# Antibody Fv variants against a nematode SUMO

Target, small ubiquitin-related modifier (SUMO) from Plectus sambesii: MKCNVIKNLIDQLNKVQISAASQSAPAAAASVATTTIKSGQRSITVKVIDQDGRQIEFQMNYDSKLGRVMTQYAARKGMPVKSLKFSFDGVRVQEEHTPEFFDMEDGDIIEVFHLTEGGCY

Starting Fv: VH: QVQLQQSGPELVRPGASVKISCKASGYISPAEVMNWVKQRPGQGLEWIGWITPDDGETKYNEKFKGKATLTVDKSSSTAFMQLSSLTSEDSAVYFCATRKRYILDYWGQGTTVTVSS VL: DIVMTQAAFSNPVTLGTSASISCRSSKSLPPWYLEGVVYWYLQRPGQSPQLLIYRISKRFSGVPDRFSGSGSGTDFALRISRVEAEDVGVYYCGQTVRGVPTFGTGTKLELK

Predicted complex (target, then binder):
């Protein structure tokens, strides 16, 4: 069995919104809500991609903790979160990190790996 | 704007160690990663490793494990690279460079290390 | 590991004409990395490298629009229109996948 990044597999219904009511708005609507989004209301789409290219998209607040994404990803996959390593730009993602910490942009990618016991080459 | 100021040139004997500094001024995001790059005379760029200034996480090019040691002092915004057991192969210009979101965007001026026999 | 390969010299160019510099990676980059990981530097004589292009084709702040980048798969290129004397130097491509930067071997731009 090979762990190659040879395809983007889009699981059906893989989008999971992580939001306490935040969402991307149309440009016109966003311009009307400018003052409400200046105080940390910016939302962002983050992709979590495994070594087979399978991805789950998460929509979250820019200042919300990625630990929620990590936990929801693990639950969706039926795995303990402790069995997974999440990485952005080669740096390990910790549960307290936020998209703001990494200065992320929409569609940025967090890679997920199985730790040594369940590893894929 | 970010500026990276490196320590001055070093003339050292084989077998010694040297410690090069890289001081950052201007705003540096806590997510920026300090990289070190070697360039021998007339040759290309060779990545040595990086360190995160926030928590000191490191990653090394396998070729430089045991040769280079990366540290940071957060209070002075200064990163350090120590090179040990110097040989003539270590004579080079060494650059520090910041990385954010995949890109080494700002570079120091370089520090020349000369190992003379 | 990914190796980035460049020819050591470009064809010599006349000031005001265009130049093109090629770079090839030893492996196809994962599709989700193509926009995020390929960059170009200029190192002028006696200076440190200077970022020109990132994300294959985006110009860094302050870089003139006569510099442009392109590519896909394993093949990438930097194009310089209207070459000026200050463009002389060595051009490096590079990539960062999983936090590991690798640099091309460098291409020296020469004037006729």
């Amino acid at each position: 069995m090979k762990c190659n990044v040879i395809k983007n597999l889009i699981d059906q219904l893989n989008k999971v919104q992580i939001s306490a009511a935040s969402q991307s708005a149309p440009a016109a609507a966003a311009s009307v809500a400018t003052t409400t989004i200046k105080s940390g209301q910016r939302s962002i789409t983050v992709k979590v991609i495994d070594q087979d290219g399978r991805q789950i998209e998460f929509q979250m607040n820019y200042d919300s903790k990625l630990g929620r994404v990590m936990t929801q990803y693990a639950a969706r996959k039926g795995m303990p979160v402790k069995s997974l390593k999440f990485s952005f730009d080669g740096v390990r993602v910790q549960e307290e990190h936020t998209p703001e910490f990494f200065d992320m942009e929409d569609g940025d990618i967090i890679e997920v790996f199985h730790l040594t016991e369940g590893g894929c080459y | 704007q970010v500026q990276l100021q490196q320590s001055g040139p070093e003339l050292v004997r084989p077998g010694a160690s040297v410690k090069i500094s890289c001081k950052a001024s201007g705003y540096i995001s806590p997510a920026e990663v300090m990289n070190w790059v070697k360039q021998r005379p007339g040759q290309g760029l060779e990545w040595i490793g990086w360190i995160t200034p926030d928590d000191g996480e490191t990653k090394y090019n396998e070729k430089f494990k045991g040769k280079a040691t990366l540290t940071v002092d957060k209070s002075s915004s200064t990163a350090f690279m120590q090179l040990s057991s110097l040989t003539s192969e270590d004579s080079a210009v060494y650059f520090c460079a910041t990385r954010k979101r995949y890109i080494l965007d700002y570079w120091g001026q370089g520090t020349t290390v000369t190992v003379s026999s | 590991d990914i190796v980035m390969t460049q020819a050591a010299f470009s064809n010599p160019v006349t000031l005001g004409t265009s130049a093109s510099i090629s770079c090839r990676s030893s492996k196809s980059l994962p599709p989700w990395y193509l926009e995020g990981v390929v960059y170009w530097y200029l190192q002028r004589p006696g200076q440190s490298p200077q970022l020109l292009i990132y994300r294959i084709s985006k110009r860094f702040s302050g870089v003139p629009d006569r510099f442009s980048g392109s590519g896909s798969g394993t093949d990438f290129a930097l194009r310089i229109s209207r070459v000026e004397a200050e463009d002389v130097g060595v051009y490096y491509c590079g990539q960062t996948v999983r936090g590991v930067p690798t640099f091309g071997t460098g291409t020296k731009l020469e004037l006729k």

Binder residues are marked VH or VL, unmarked residues belong to the target, and numbering is sequential along each chain. All structures and outcomes here come from model predictions, not experiments.

The site combines acidic loops with exposed hydrophobic side chains. CDR-H3 meets target Asp89, Asp103, Glu105 and Asp108, while CDR-H1 rests against the helical residues Phe101 and Phe102. The light chain covers strands bearing Ile49, Ile109, Glu111 and Phe113. Each variant is built on and compared with the reference, the best design up to that point.

## 1. VH Tyr102 to Lys

With VH Tyr102 to Lys, the Fv is likely a poorer binder than the reference. Both residues at this CDR-H3 position lie against target Asp89 and hydrogen-bond to it through their backbone, but the lysine forms no salt bridge. Elsewhere, VL Arg98 loses its hydrogen bond to Gln51. The ring may support the interface better than a flexible chain does, though the local contacts show no difference. The swap is dropped.

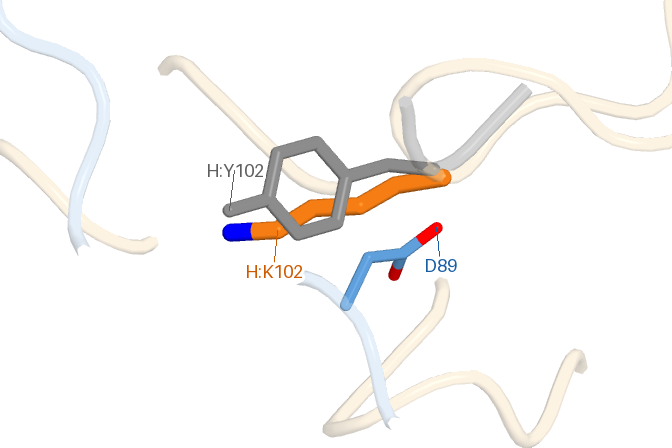
VH Tyr102 to Lys beside target Asp89, with the old side chain gray, the new one orange and target residues blue. Only one of the repeated predictions is pictured each time, with dashes for its possible hydrogen bonds; the text counts only contacts that most of the models share.

## 2. VH Arg101 to Gln, VL Trp32 to Ile, VL Thr96 to Tyr

Modeling suggests that with VH Arg101 to Gln, VL Trp32 to Ile and VL Thr96 to Tyr, the Fv loses a great deal of affinity. The variant cannot be placed reliably on the target. In the reference, VH Arg101 pairs with Glu105 and Asp108, VL Trp32 covers Ile49, Gly53 and Ile109, and VL Thr96 only grazes Asp89. Losing a charge, shrinking an aromatic or adding bulk could each hurt, and this variant cannot separate them. None is kept.

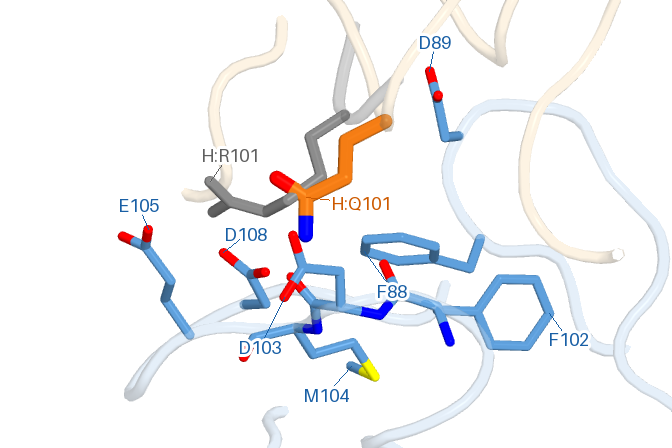
VH Arg101 to Gln, overlaid on the earlier pose near target Phe88, Asp89, Glu105 and Asp108.

## 3. VL Gly36 to Lys

VL Gly36 to Lys is classed as affinity-enhancing in the predictions. The CDR-L1 glycine has no lasting target contact, whereas lysine forms a salt bridge with Asp108 and lies against Ile109. Its charged tip and hydrocarbon stem seem well matched to an acid beside a hydrophobic residue. Although the pose shifts and VL Arg98 loses its bond to Gln51, this variant becomes the reference.

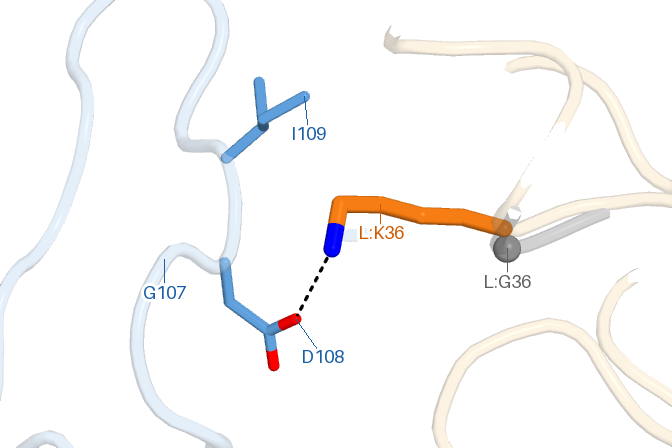
VL Gly36 to Lys near target Gly107, Asp108 and Ile109.

## 4. VH Tyr102 to Phe, VL Tyr33 to Ile, VL Arg98 to Lys

What VH Tyr102 to Phe, VL Tyr33 to Ile and VL Arg98 to Lys produce together is much weaker predicted binding. No dependable pose emerges. In the reference, VH Tyr102 sits against Asp89, VL Tyr33 brushes Ile109 and Glu111, and VL Arg98 pairs with Glu111 while leaning on Phe113. Lysine keeps the charge but lacks arginine's flat guanidinium group, which may matter, although no single swap can be blamed. The reference stands.

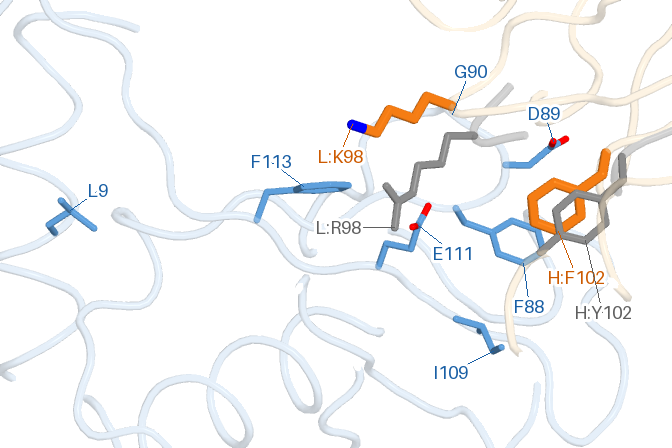
VL Arg98 to Lys and VH Tyr102 to Phe near target Asp89, Glu111 and Phe113.

## 5. VL Pro30 to Lys

For the VL Pro30 to Lys variant, predicted affinity falls relative to the reference. The proline makes no consistent target contact, and the lysine only just reaches Gln51. The pose moves, and VL Arg98 stops packing against Glu111. Proline may help by holding CDR-L1 in shape, so it stays.

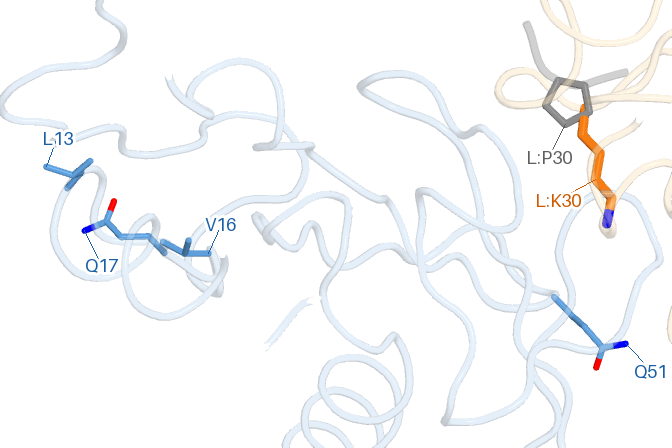
VL Pro30 to Lys near target Leu13, Val16, Gln17 and Gln51.

## 6. VH Lys59 to Tyr

Predicted binding by the VH Lys59 to Tyr variant resembles that of the reference. The CDR-H2 lysine has no stable partner. In a shifted pose, tyrosine lies against Ile10 and Asp11 and hydrogen-bonds to Asp11 and Asn14, while VL Pro30 and VL Arg98 also reach this N-terminal stretch. The added contacts bring no clear gain, perhaps because that stretch is flexible. The swap is not kept.

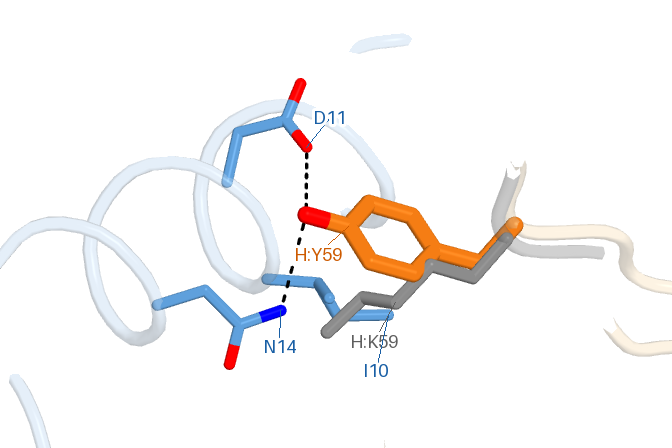
VH Lys59 to Tyr near target Ile10, Asp11 and Asn14.

## 7. VL Tyr33 to Asn

With VL Tyr33 to Asn, the Fv likely binds on par with the reference. Old and new side chains alike only skim Ile109 and Glu111, so the ring appears dispensable. The pose adjusts and VH Asp54 comes to rest on Phe101, without evident benefit. The reference is unchanged.

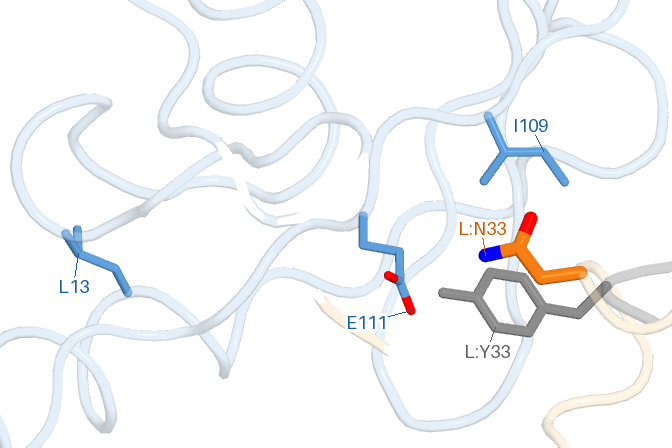
VL Tyr33 to Asn near target Leu13, Ile109 and Glu111.

## 8. VL Tyr33 to Leu

Modeling suggests that with VL Tyr33 to Leu, the Fv gains affinity. Leucine packs against Glu111, which tyrosine only brushes. As the pose shifts, neighboring VL Trp32 gains contact with Gln51 and a hydrogen bond to Glu111. VH Asp54 also meets Phe101, but it does so in the neutral asparagine variant too. A compact nonpolar side chain probably helps CDR-L1 settle onto the strands, and this variant becomes the reference.

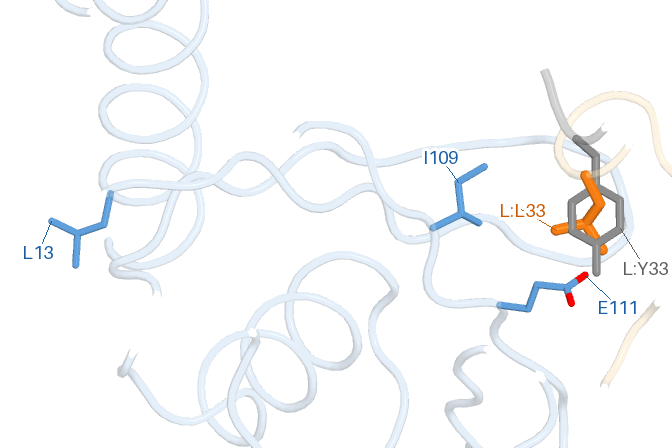
VL Tyr33 to Leu near target Leu13, Ile109 and Glu111.

## 9. VH Asp54 to Ile

VH Asp54 to Ile is predicted to be affinity-neutral. Both side chains at this CDR-H2 position rest on Phe101. Isoleucine is the more natural partner for an aromatic ring, but VH Ala31 loses contact with that same ring, possibly canceling any benefit. The reference stands.

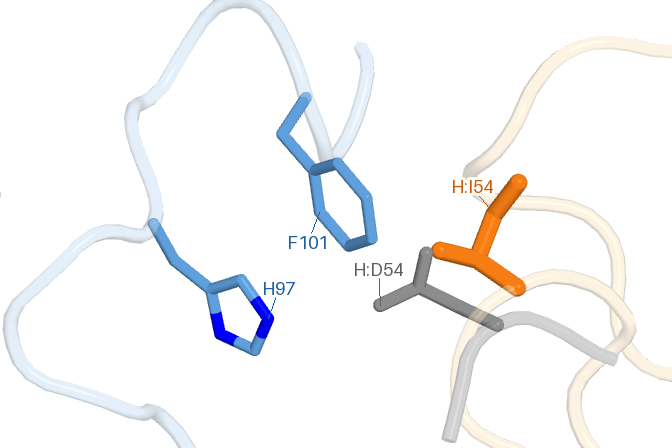
VH Asp54 to Ile near target His97 and Phe101.

## 10. VH Arg99 to His

What VH Arg99 to His produces is weaker predicted binding. Arginine forms a salt bridge with Asp89 and hydrogen-bonds to its backbone. Histidine, shorter and mostly uncharged, still touches and hydrogen-bonds to Asp89 but gives up the salt bridge. Packing of VH Thr52 on Val91 and VH Lys100 on Asp103 also disappears. The position seems to need a long, positive side chain, and arginine stays.

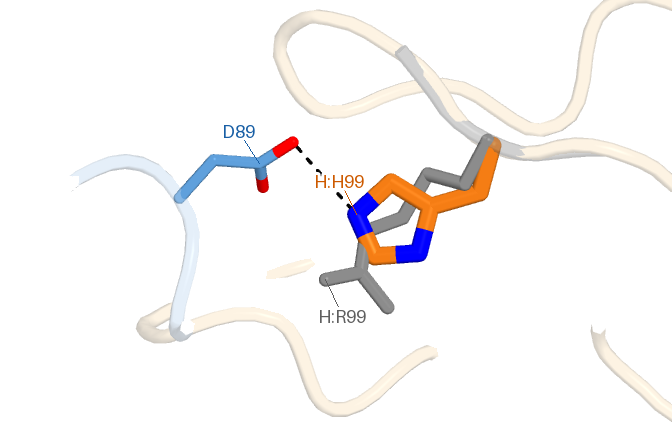
VH Arg99 to His beside target Asp89.

## 11. VH Tyr102 to Lys

For VH Tyr102 to Lys, now made on the updated reference, predicted affinity falls steeply. This time lysine does form a salt bridge with Asp89, but the backbone hydrogen bonds from VH positions 101 and 102 to that residue vanish. VL Trp32 also leaves Ile109, and VL Lys36 parts from Asp108. Since lysine fares worse with or without a salt bridge, tyrosine probably has a structural role that charge cannot replace. The swap is dropped.

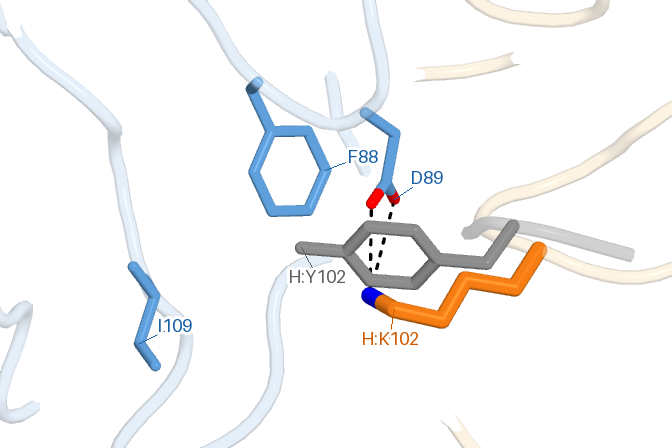
VH Tyr102 to Lys near target Phe88, Asp89 and Ile109.

## 12. VH Arg101 to Gly

Predicted binding by the VH Arg101 to Gly variant trails far behind the reference, and no convincing pose is found. Arginine lies against Phe88, pairs with Glu105 and Asp108, and hydrogen-bonds to the Asp103 backbone. Glycine removes that whole side chain and may loosen CDR-H3. This isolated swap suggests that the arginine is an anchor, and it is retained.

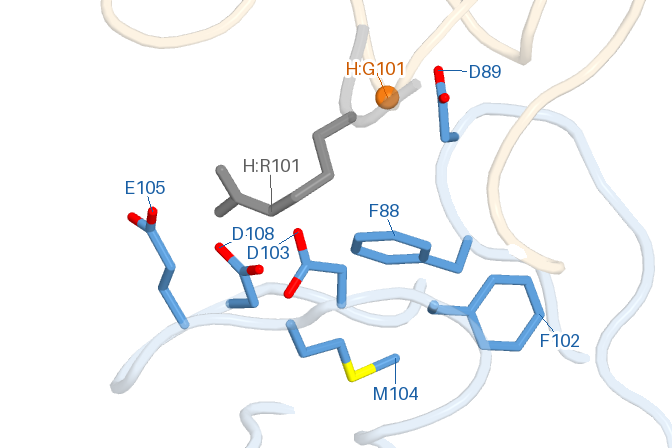
VH Arg101 to Gly, overlaid on the earlier pose near target Phe88, Asp103, Glu105 and Asp108.

## 13. VL Trp32 to Tyr

With VL Trp32 to Tyr, the Fv is likely a far poorer binder than the reference. Tryptophan spans Ile49, Gln51, Gly53, Ile109 and Glu111, hydrogen-bonding to the last. Tyrosine keeps only the isoleucine contacts. Hydrogen bonds from the VH Arg101 backbone to Asp89 and from VL Arg98 to Gln51 are lost too. The indole's breadth and NH group appear to matter beyond aromaticity alone, so tryptophan stays.

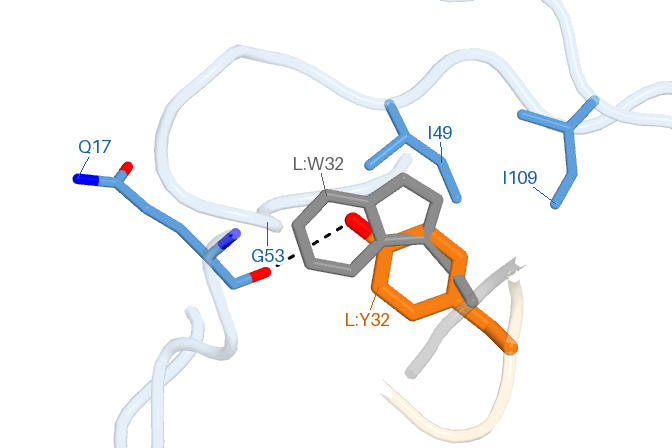
VL Trp32 to Tyr near target Ile49, Gly53 and Ile109.

## 14. VH Ala31 to Gly, VH Asp54 to Ile, VL Arg55 to Tyr

Modeling suggests that with VH Ala31 to Gly, VH Asp54 to Ile and VL Arg55 to Tyr, the Fv gains affinity. VH position 31 trades packing on Phe101 and Phe102 for a backbone-to-backbone hydrogen bond with Phe101, perhaps because glycine allows a closer approach. VH Ile54 keeps the Phe101 contact, while VL Tyr55 gives up arginine's salt bridge with Glu105 and finds no regular partner.

Elsewhere, VH Trp50 gains packing on Val91, and VH Asp55 hydrogen-bonds to His97, though it also nears the like-charged Glu96. VH Arg101 loses its bond to the Asp103 backbone, and VL Lys36 leaves Ile109. The isoleucine swap is neutral alone and the others are not isolated, so credit belongs to the combination. All are kept.

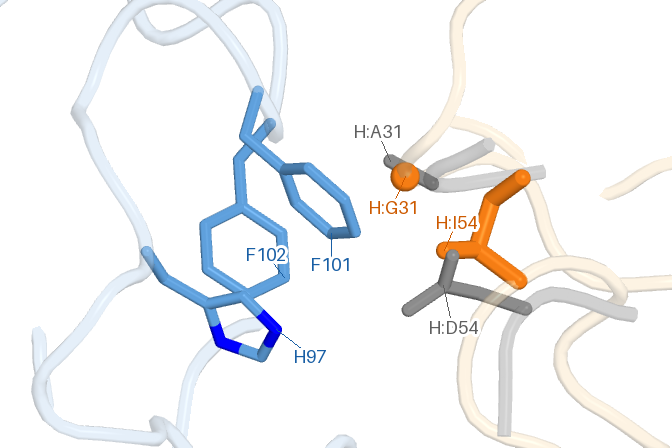
VH Ala31 to Gly and VH Asp54 to Ile near target His97, Phe101 and Phe102.

## The best design and what the target favors

The best design carries VH Gly31, VH Ile54, VL Leu33, VL Lys36 and VL Tyr55. It is predicted to bind far better than the starting Fv, with a confidently modeled interface.

Final Fv: VH: QVQLQQSGPELVRPGASVKISCKASGYISPGEVMNWVKQRPGQGLEWIGWITPIDGETKYNEKFKGKATLTVDKSSSTAFMQLSSLTSEDSAVYFCATRKRYILDYWGQGTTVTVSS VL: DIVMTQAAFSNPVTLGTSASISCRSSKSLPPWLLEKVVYWYLQRPGQSPQLLIYYISKRFSGVPDRFSGSGSGTDFALRISRVEAEDVGVYYCGQTVRGVPTFGTGTKLELK

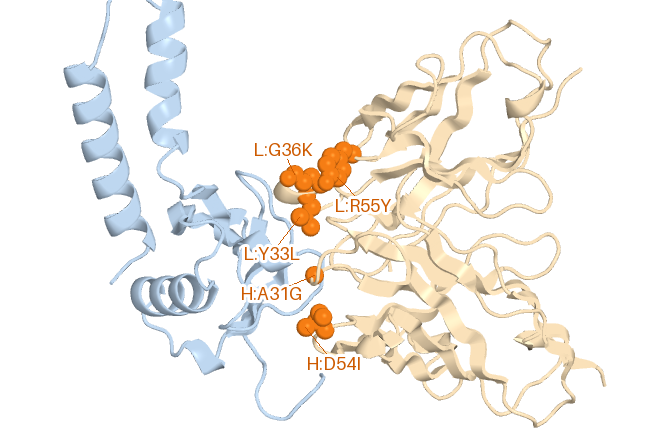
The final complex, with the target pale blue, the binder pale orange and side chains that differ from the start as orange spheres.

The predictions favor long, positive side chains aimed at the acidic loops: VH Arg99 at Asp89, VH Arg101 at Glu105 and Asp108, and VL Lys36 at Asp108. VH Lys100 and VL Arg98 add salt bridges to Asp103 and Glu111, though neither is tested alone. Over the strands, the models prefer the broad indole of VL Trp32 beside a compact, nonpolar VL Leu33. At Phe101, VH Gly31 and VH Ile54 are favored as part of a combination with VL Tyr55.

The predictions argue against shrinking VH Arg99, VH Arg101 or VL Trp32, and against adding positive charge indiscriminately. Lysine does worse than VH Tyr102 or VL Pro30, both of which may shape their loops. Added charge appears most useful where it reaches an acid while leaving the CDR-H3 backbone bonds to Asp89 intact.